Scientist: The target is an addiction module toxin of the HicA family from Cysteiniphilum, possibly just one domain of it.
Target sequence: MITMPVSAKFVLNELLKNGWQLARVTGSHHILKKNDITIALPVHGSKDLKLGLLKDIEKKSKIKFKK
Starting nanobody, numbered straight along its chain: QVQLVESGGGLVQAGGSLRLSCAASGITDSLYYMGWYRQAPGKERELVAGILFKLGLTYYADSVKGRFTISRDNAKNTVYLQMNSLKPEDTAVYYCAALGLDSSEGLYWGQGTQVTVSS

A model of the two together, with the target as the first chain:
């Protein structure tokens, strides 16, 4: 599987489009909730997510993020 | 104390347009997010459109994309929802919601404004 870099802004937008609700923002940390599942997503401008965090979010959300 | 006041709802024929406004007042901190949600009878409240002020992101539900536009007044805590090509399926109570920067209080909600689209 070839994984391209994915920005935190892109992931945030995709989560919102897939029914995740923005519940709180503390500093750069965006807390999103859906069906009793919580995702914490750090968003710093246009920076890409680290691969480990991206894969964790893909597992929790069941979304594969591709630009 | 934060208050959200929606306006602009009403009765309109299918194919028509409405413009909703939401003004936030009583805020001592900057708002980070404002959005529009809607709830039809017997259905769950759904996100319609949102704007994250600091990030410059806008979001639209697929059901309204291309027909609705969210915008804001640059200097104020006010957002608008321009609703074009309205369908009977858009009939709902529309709620404004806001989230303050670094707030632990979660979303603030308005009282809602009714939009009714007749065929």
């Amino acid at each position: 599987m070839i994984t391209m870099p994915v920005s935190a802004k892109f992931v945030l937008n995709e989560l919102l489009k897939n029914g995740w609700q923005l519940a709180r923002v503390t500093g750069s940390h965006h807390i999103l909730k859906k069906n009793d599942i919580t995702i914490a997503l750090p968003v710093h401008g246009s920076k890409d997510l680290k691969l480990g965090l991206l894969k964790d979010i893909e597992k929790k959300s069941k979304i594969k993020f591709k630009k | 104390q934060v208050q959200l006041v929606e306006s602009g709802g009403g009765l309109v024929q299918a194919g028509g347009s409405l413009r909703l406004s939401c003004a936030a007042s009583g805020i001592t901190d900057s708002l980070y997010y404002m959005g529009w949600y809607r709830q039809a009878p017997g259905k769950e409240r759904e996100l319609v459109a949102g704007i994250l002020f600091k990030l410059g992101l806008t979001y639209y539900a697929d059901s309204v994309k291309g027909r609705f536009t969210i915008s804001r007044d640059n200097a104020k805590n006010t957002v608008y929802l321009q609703m074009n090509s309205l369908k009977p399926e858009d009939t709902a109570v529309y709620y404004c919601a806001a989230l303050g920067l670094d707030s632990s209080e979660g979303l603030y909600w308005g009282q809602g404004t009714q939009v009714t689209v007749s065929s």
Every structure and verdict here is computed: binding calls reflect how good a model expects the interface to be, and no experiment backs them. The first step is D102E/E105A/L107Q, all in CDR3. What do the old residues touch, and does the trio damage binding to the target?

Colleague: The model finds no dependable placement for the starting design, so their contacts can't be read. As for damage, it does some; predicted binding suffers. The new version has no dependable placement either. The step removes a negative charge at 105 and puts a polar side chain at 107, but nothing separates the three effects. The start remains the running best.

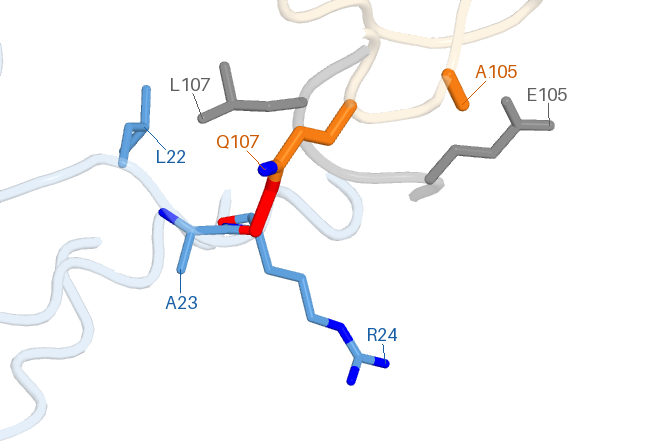
Close-up of L107Q and E105A, the old binder laid onto the new pose, with old side chains gray, new ones orange and target residues L22, A23 and R24 blue. In every panel, a dashed line is a polar contact in that particular model; a bond that most other predictions lack is treated as absent in the text.

Scientist: Now L107F alone, from the start, where L107's contacts are still unreadable. Does it help or hurt?

Colleague: Neither; predicted binding is about the same. F107 does come into view, grazing the target's L22 and A23. An aromatic ring can probably sit near that strand, but light contact seems to buy little. The substitution isn't carried forward.

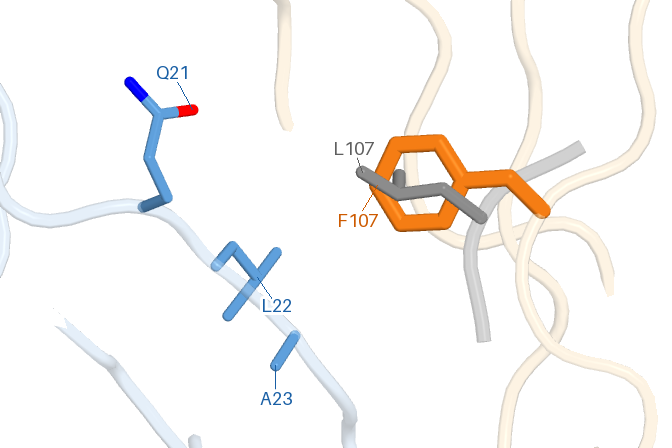
Close-up of L107F, with target residues Q21, L22 and A23.

Scientist: Next is L57M/L99N/E105A, one substitution in CDR2 and two in CDR3. The old contacts are again unknown. How does it change binding?

Colleague: It erodes binding, by prediction. No reliable contacts appear for the new residues. L99N trades a greasy side chain for a polar one, which may contribute, but the three came together and none can be singled out. The start stays.

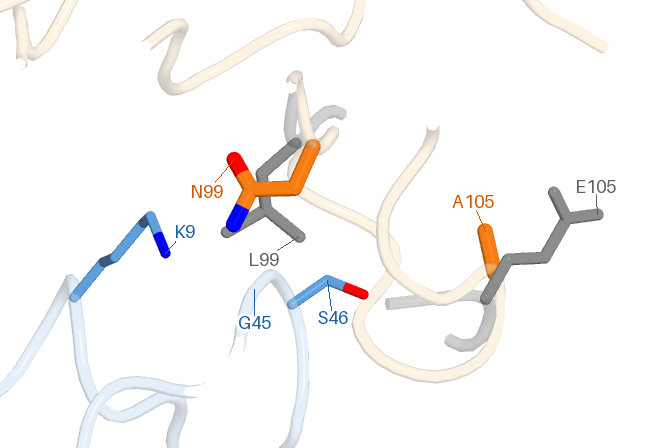
Close-up of L99N and E105A, the old binder laid onto the new pose, with target residues K9, G45 and S46.

Scientist: Y32F, in CDR1, is a single substitution. Y32 has no readable contact in the start. Does losing its hydroxyl damage binding?

Colleague: It does; binding is predicted to suffer. The placement of F32 is just as uncertain, so the contacts don't explain it. Since only the hydroxyl goes, that polar group probably matters. The running best is unchanged.

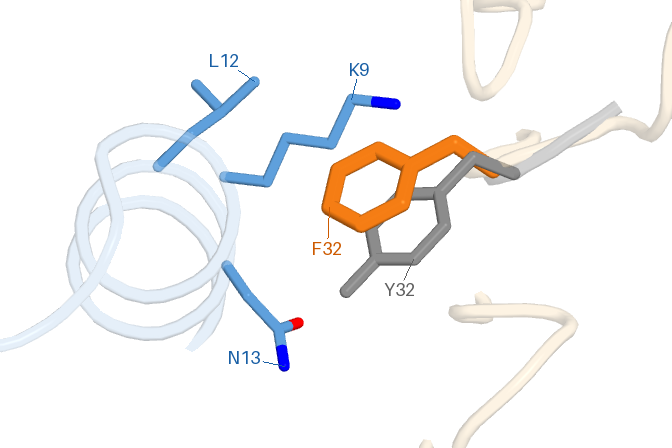
Close-up of Y32F, the old binder laid onto the new pose, with target residues K9, L12 and N13.

Scientist: Then Y33L/L55Y/G106I, one substitution in each CDR, with no old contacts to go on. Help or hurt?

Colleague: The prediction is that it hurts. The model still can't place the interface, so there are no new contacts to interpret. Swapping glycine for bulky isoleucine may stiffen the CDR3 loop, though the other two changes could be equally to blame. The start is kept.

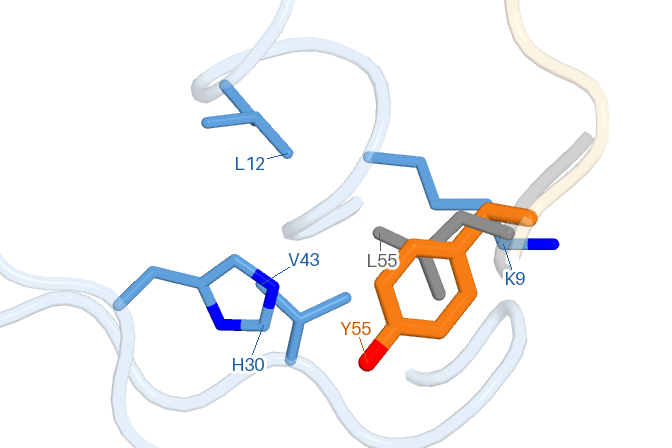
Close-up of L55Y, with target residues K9, L12, H30 and V43.

Scientist: D102Y comes next, alone in CDR3. D102's role is unreadable so far. How does it change binding?

Colleague: It weakens it, according to the model. Y102 has no dependable contacts. The target is rich in lysine, so giving up a negative charge is a plausible cost, though no contact shows it here. The start stays the running best.

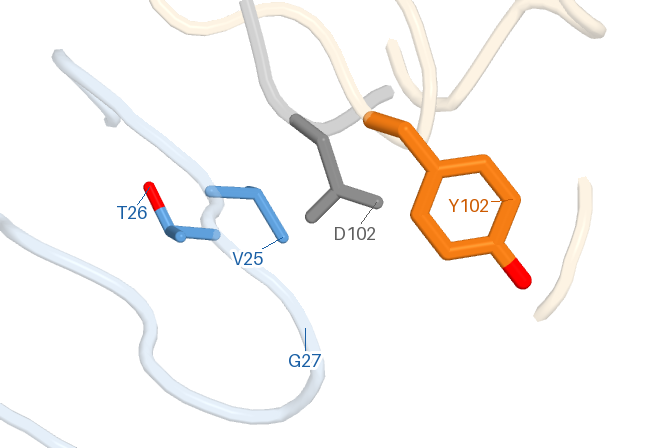
Close-up of D102Y, with target residues V25, T26 and G27.

Scientist: Back to position 107, with L107Y on its own. The old leucine still has no readable contact. Does tyrosine damage binding?

Colleague: It doesn't; predicted binding improves. Y107 lies against the target's L22, and its side chain hydrogen-bonds to that residue's backbone. Phenylalanine has the ring but no hydroxyl and left binding level, so the hydroxyl probably makes the difference. L107Y is carried forward.

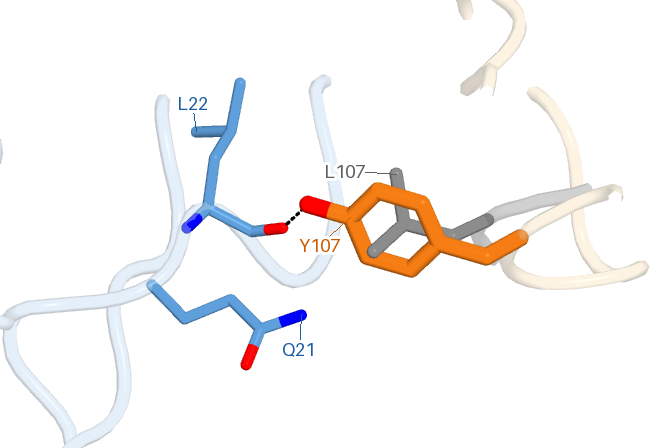
Close-up of L107Y, with target residues Q21 and L22.

Scientist: With Y107 in place, L101 in CDR3 rests on V25, in a strand of the target. Does L101W help or hurt?

Colleague: It hurts, and the predicted drop is large. W101 has no trustworthy contacts, and the placement as a whole is lost. Tryptophan is much bulkier than leucine, so crowding is a fair guess. The running best keeps L101.

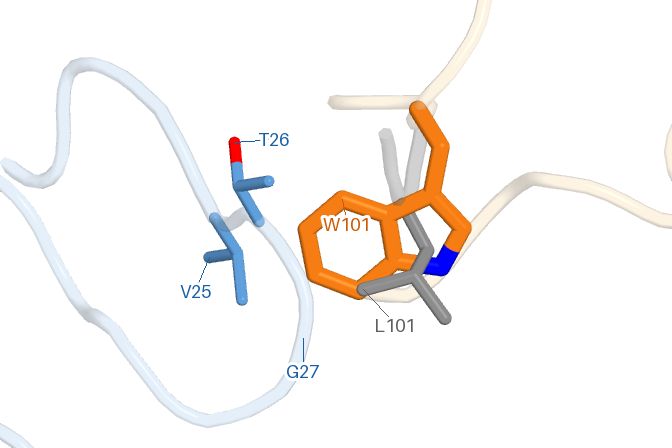
Close-up of L101W, the variant laid onto the earlier design's pose, with target residues V25, T26 and G27.

Scientist: The same leucine, then, but L101R. What does that do to binding?

Colleague: It leaves predicted binding about as it was. R101 only skims the target's V25, where leucine sat more fully. Arginine's long, flexible chain may be easier to accommodate than tryptophan's rigid bulk. With no gain, L101 stays.

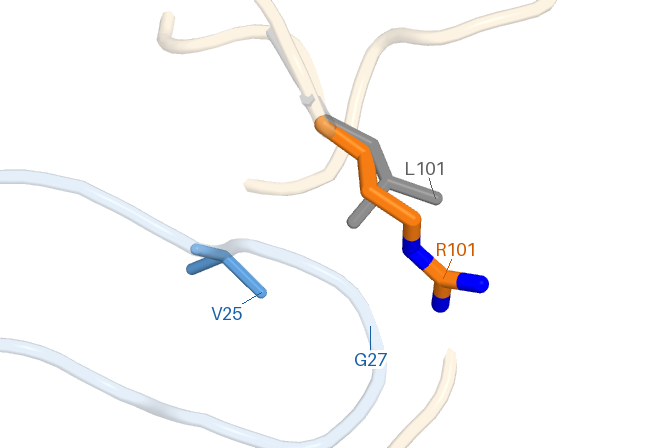
Close-up of L101R, with target residues V25 and G27.

Scientist: In CDR2, L52 makes only slight contact with the target's L16 and L22. Does L52W damage binding?

Colleague: No; binding is predicted to improve. W52 covers L12 and L16 on a target helix and H30 on a strand, and hydrogen-bonds to H30. Elsewhere, Y33 gains L22 and Y59 gains K17, while Y32 loses a hydrogen bond to H30 and L57 loses N13. The likely reason is tryptophan's larger aromatic surface, plus a hydrogen bond leucine's side chain can't make. L52W joins L107Y in the running best.

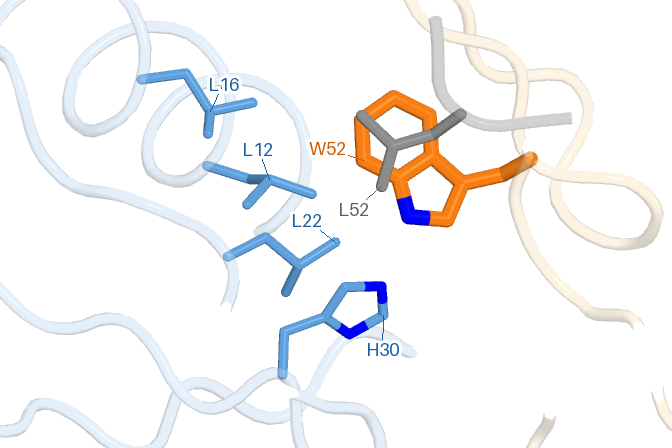
Close-up of L52W, with target residues L12, L16, L22 and H30.

Scientist: Now W52Y/T58S/L99Y. W52 has the contacts you just gave, T58 in CDR2 has no steady one, and L99 in CDR3 sits on the target's L22 and R24. Help or hurt?

Colleague: Hurt, and badly, by prediction. None of the three new residues has a dependable contact. Tyrosine is smaller than tryptophan and may cover less of the helix, but L99Y and T58S changed too, so the blame is shared. The running best stands.

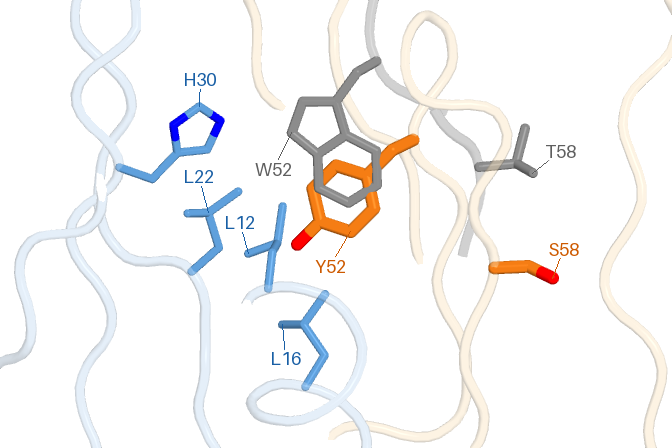
Close-up of W52Y and T58S, with target residues L12, L16, L22 and H30.

Scientist: Y32L/Y59I/L101N touches all three CDRs. Y32 lies on V25 and H30, Y59 on L16 and K17, L101 on V25 and G27, all in the target. How does binding change?

Colleague: It falls sharply in the model. L32 keeps V25 but loses H30, I59 touches N13 and K17 but not L16, and N101 merely brushes V25. L47 picks up K17, but W52 loses its hydrogen bond to H30 and D102 loses its side chain's bond to the backbone of G27. Two aromatic rings are gone, a plausible cost, though no single change can be blamed. Nothing is carried forward.

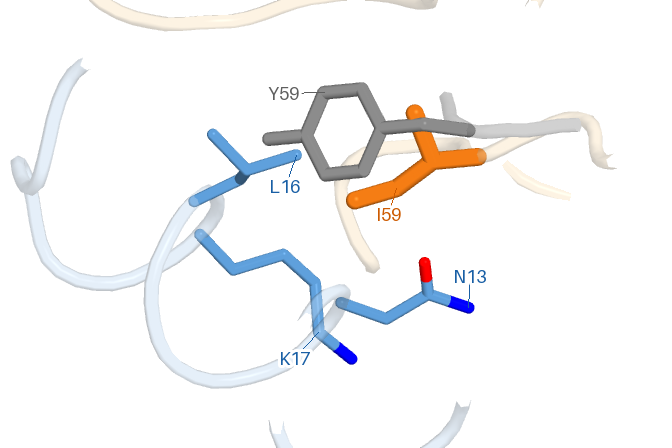
Close-up of Y59I, with target residues N13, L16 and K17.

Scientist: L55, in CDR2, hydrogen-bonds to the target's K9 through its backbone and rests on V43, in a loop. Does L55F damage binding?

Colleague: It does; the predicted loss is large. F55 has no dependable contact, and the model no longer settles on a placement. The larger ring may not fit where leucine does. L55 stays in the running best.

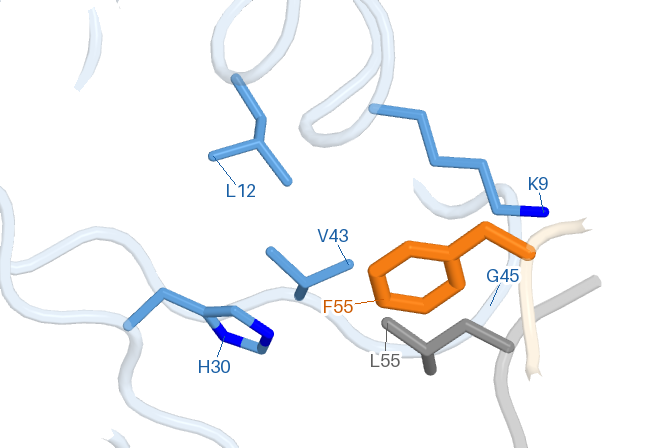
Close-up of L55F, with target residues K9, L12, H30, V43 and G45.

Scientist: Y32M/W52Y/L57Q next. Y32 covers V25 and H30; W52 covers L12, L16 and H30, with its hydrogen bond to H30; L57 in CDR2 rests on K9. Does the set help or hurt?

Colleague: It hurts a great deal, by prediction. No reliable contact remains at any of the three positions. The step removes one aromatic ring, shrinks another and makes a greasy side chain polar; any of these could matter, and the step can't say which. The running best is unchanged.

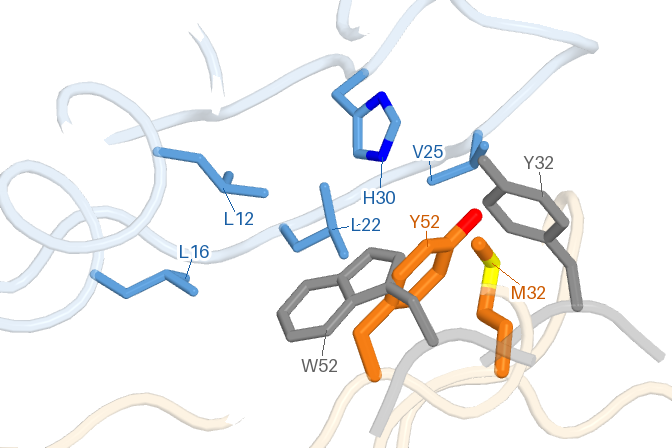
Close-up of W52Y and Y32M, with target residues L12, L16, L22, V25 and H30.

Scientist: Y32K isolates position 32, where tyrosine lies against the target's V25 and H30. What happens to binding?

Colleague: It collapses in the prediction. K32 has no contact the model can stand behind. Lysine lacks the ring and brings a positive charge to a lysine-rich target, a likely mismatch. Y32 is kept.

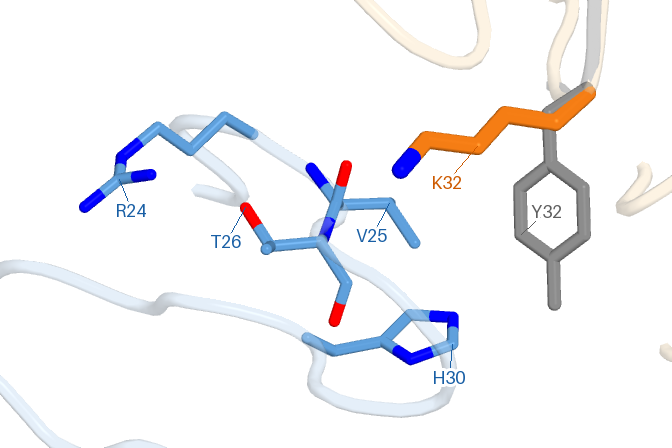
Close-up of Y32K, the variant laid onto the earlier design's pose, with target residues R24, V25, T26 and H30.

Scientist: Y32R/T58V/Y107H, then. Y32 touches V25 and H30, T58 nothing steadily, and Y107 holds L22 by contact and by a hydrogen bond to its backbone. Does this damage binding?

Colleague: Yes, severely, if the model is right. None of the new residues has a dependable contact. Arginine, like lysine, replaces the ring at 32 with a positive charge, which may be part of it, but Y107H and T58V can't be cleared. The running best stands.

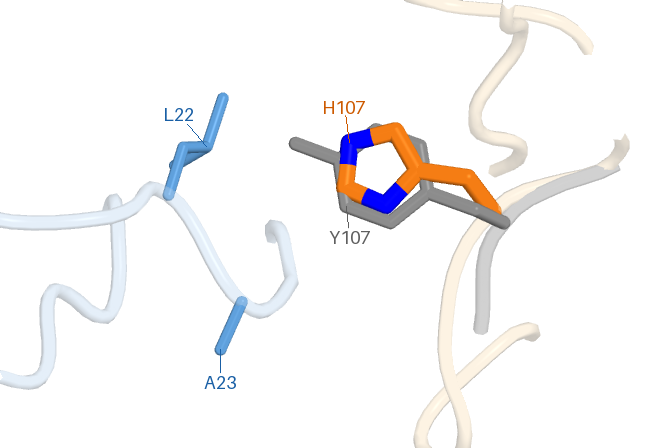
Close-up of Y107H, the variant laid onto the earlier design's pose, with target residues L22 and A23.

Scientist: G56Q/L101R/S104D spans CDR2 and CDR3. G56 just reaches the target's K9, L101 sits on V25 and G27, and S104 touches nothing steadily. Help or hurt?

Colleague: It helps, by prediction. Q56 still only brushes K9, R101 keeps V25 and G27, and D104 has no steady contact. The gains lie elsewhere: L57 reaches L12, T58's backbone hydrogen-bonds to N13, and D62, in the framework, rests against K17. L101R alone was neutral in an earlier background, so the improvement may depend on the combination; no step isolates it. All three are carried forward.

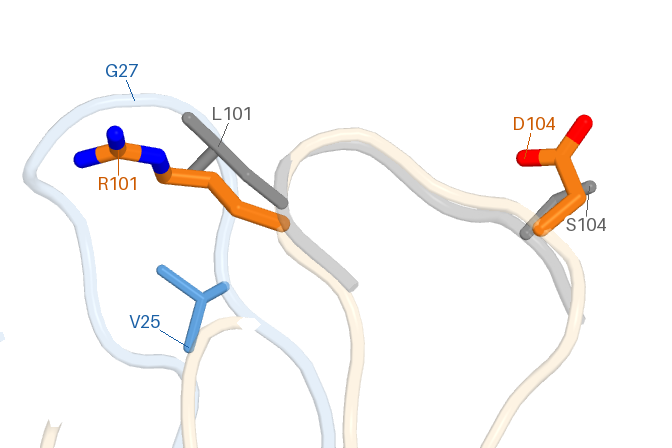
Close-up of L101R and S104D, with target residues V25 and G27.

Scientist: Last, E105A. E105, in CDR3, has no steady contact with the target. How does removing it change binding?

Colleague: It erodes predicted binding. A105 touches nothing either, yet T58 loses its backbone hydrogen bond to N13, and D62 loses both its contact and its salt bridge with K17. The direct contacts don't explain that; losing a negative charge opposite a lysine-rich target may contribute. E105 stays.

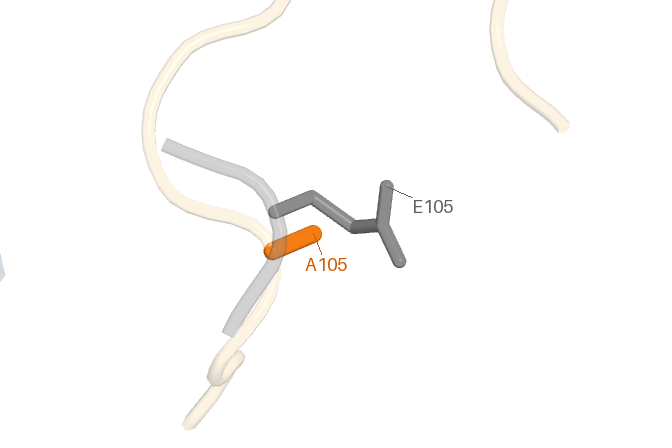
Close-up of E105A, where no target residue is close enough to be drawn.

Scientist: Which design is the overall best, then?

Colleague: The one carrying L52W, G56Q, L101R, S104D and L107Y. It is predicted to be far better than the start, and the model is now confident of its interface.
Final sequence: QVQLVESGGGLVQAGGSLRLSCAASGITDSLYYMGWYRQAPGKERELVAGIWFKLQLTYYADSVKGRFTISRDNAKNTVYLQMNSLKPEDTAVYYCAALGRDSDEGYYWGQGTQVTVSS

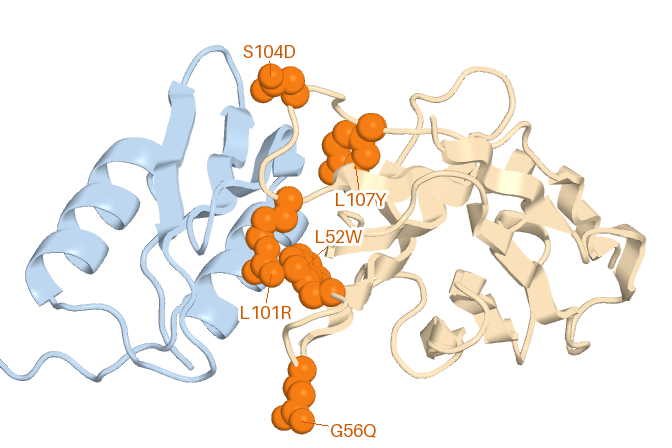
The whole final complex, target pale blue and binder pale orange, with the side chains that differ from the start as orange spheres.

Scientist: So what does this target want from a binder?

Colleague: The predictions favor large aromatics over its greasy patch. W52 covers L12, L16 and H30, and tyrosine there appeared only in steps that lost badly, always with other changes. Y32 covers V25 and H30: phenylalanine alone cost something, lysine alone cost a lot, and leucine, methionine and arginine fell in losing groups. Y107 pairs a ring with a hydroxyl at L22, and did better than leucine or phenylalanine.

Scientist: And the smaller or charged positions?

Colleague: Leucine is favored at 55, against V43; phenylalanine there was very costly. Leucines 57 and 99 also look worth keeping, though they were only changed in groups. Position 101 accepts leucine or arginine but not tryptophan. Acids suit the lysine-rich surface: D62 pairs with K17, though it was never varied, D102 bonds to the backbone of G27, and E105 matters without touching anything. What the predictions warn against is positive charge at 32, extra bulk at 55 or 101, and loss of the acids at 102 and 105.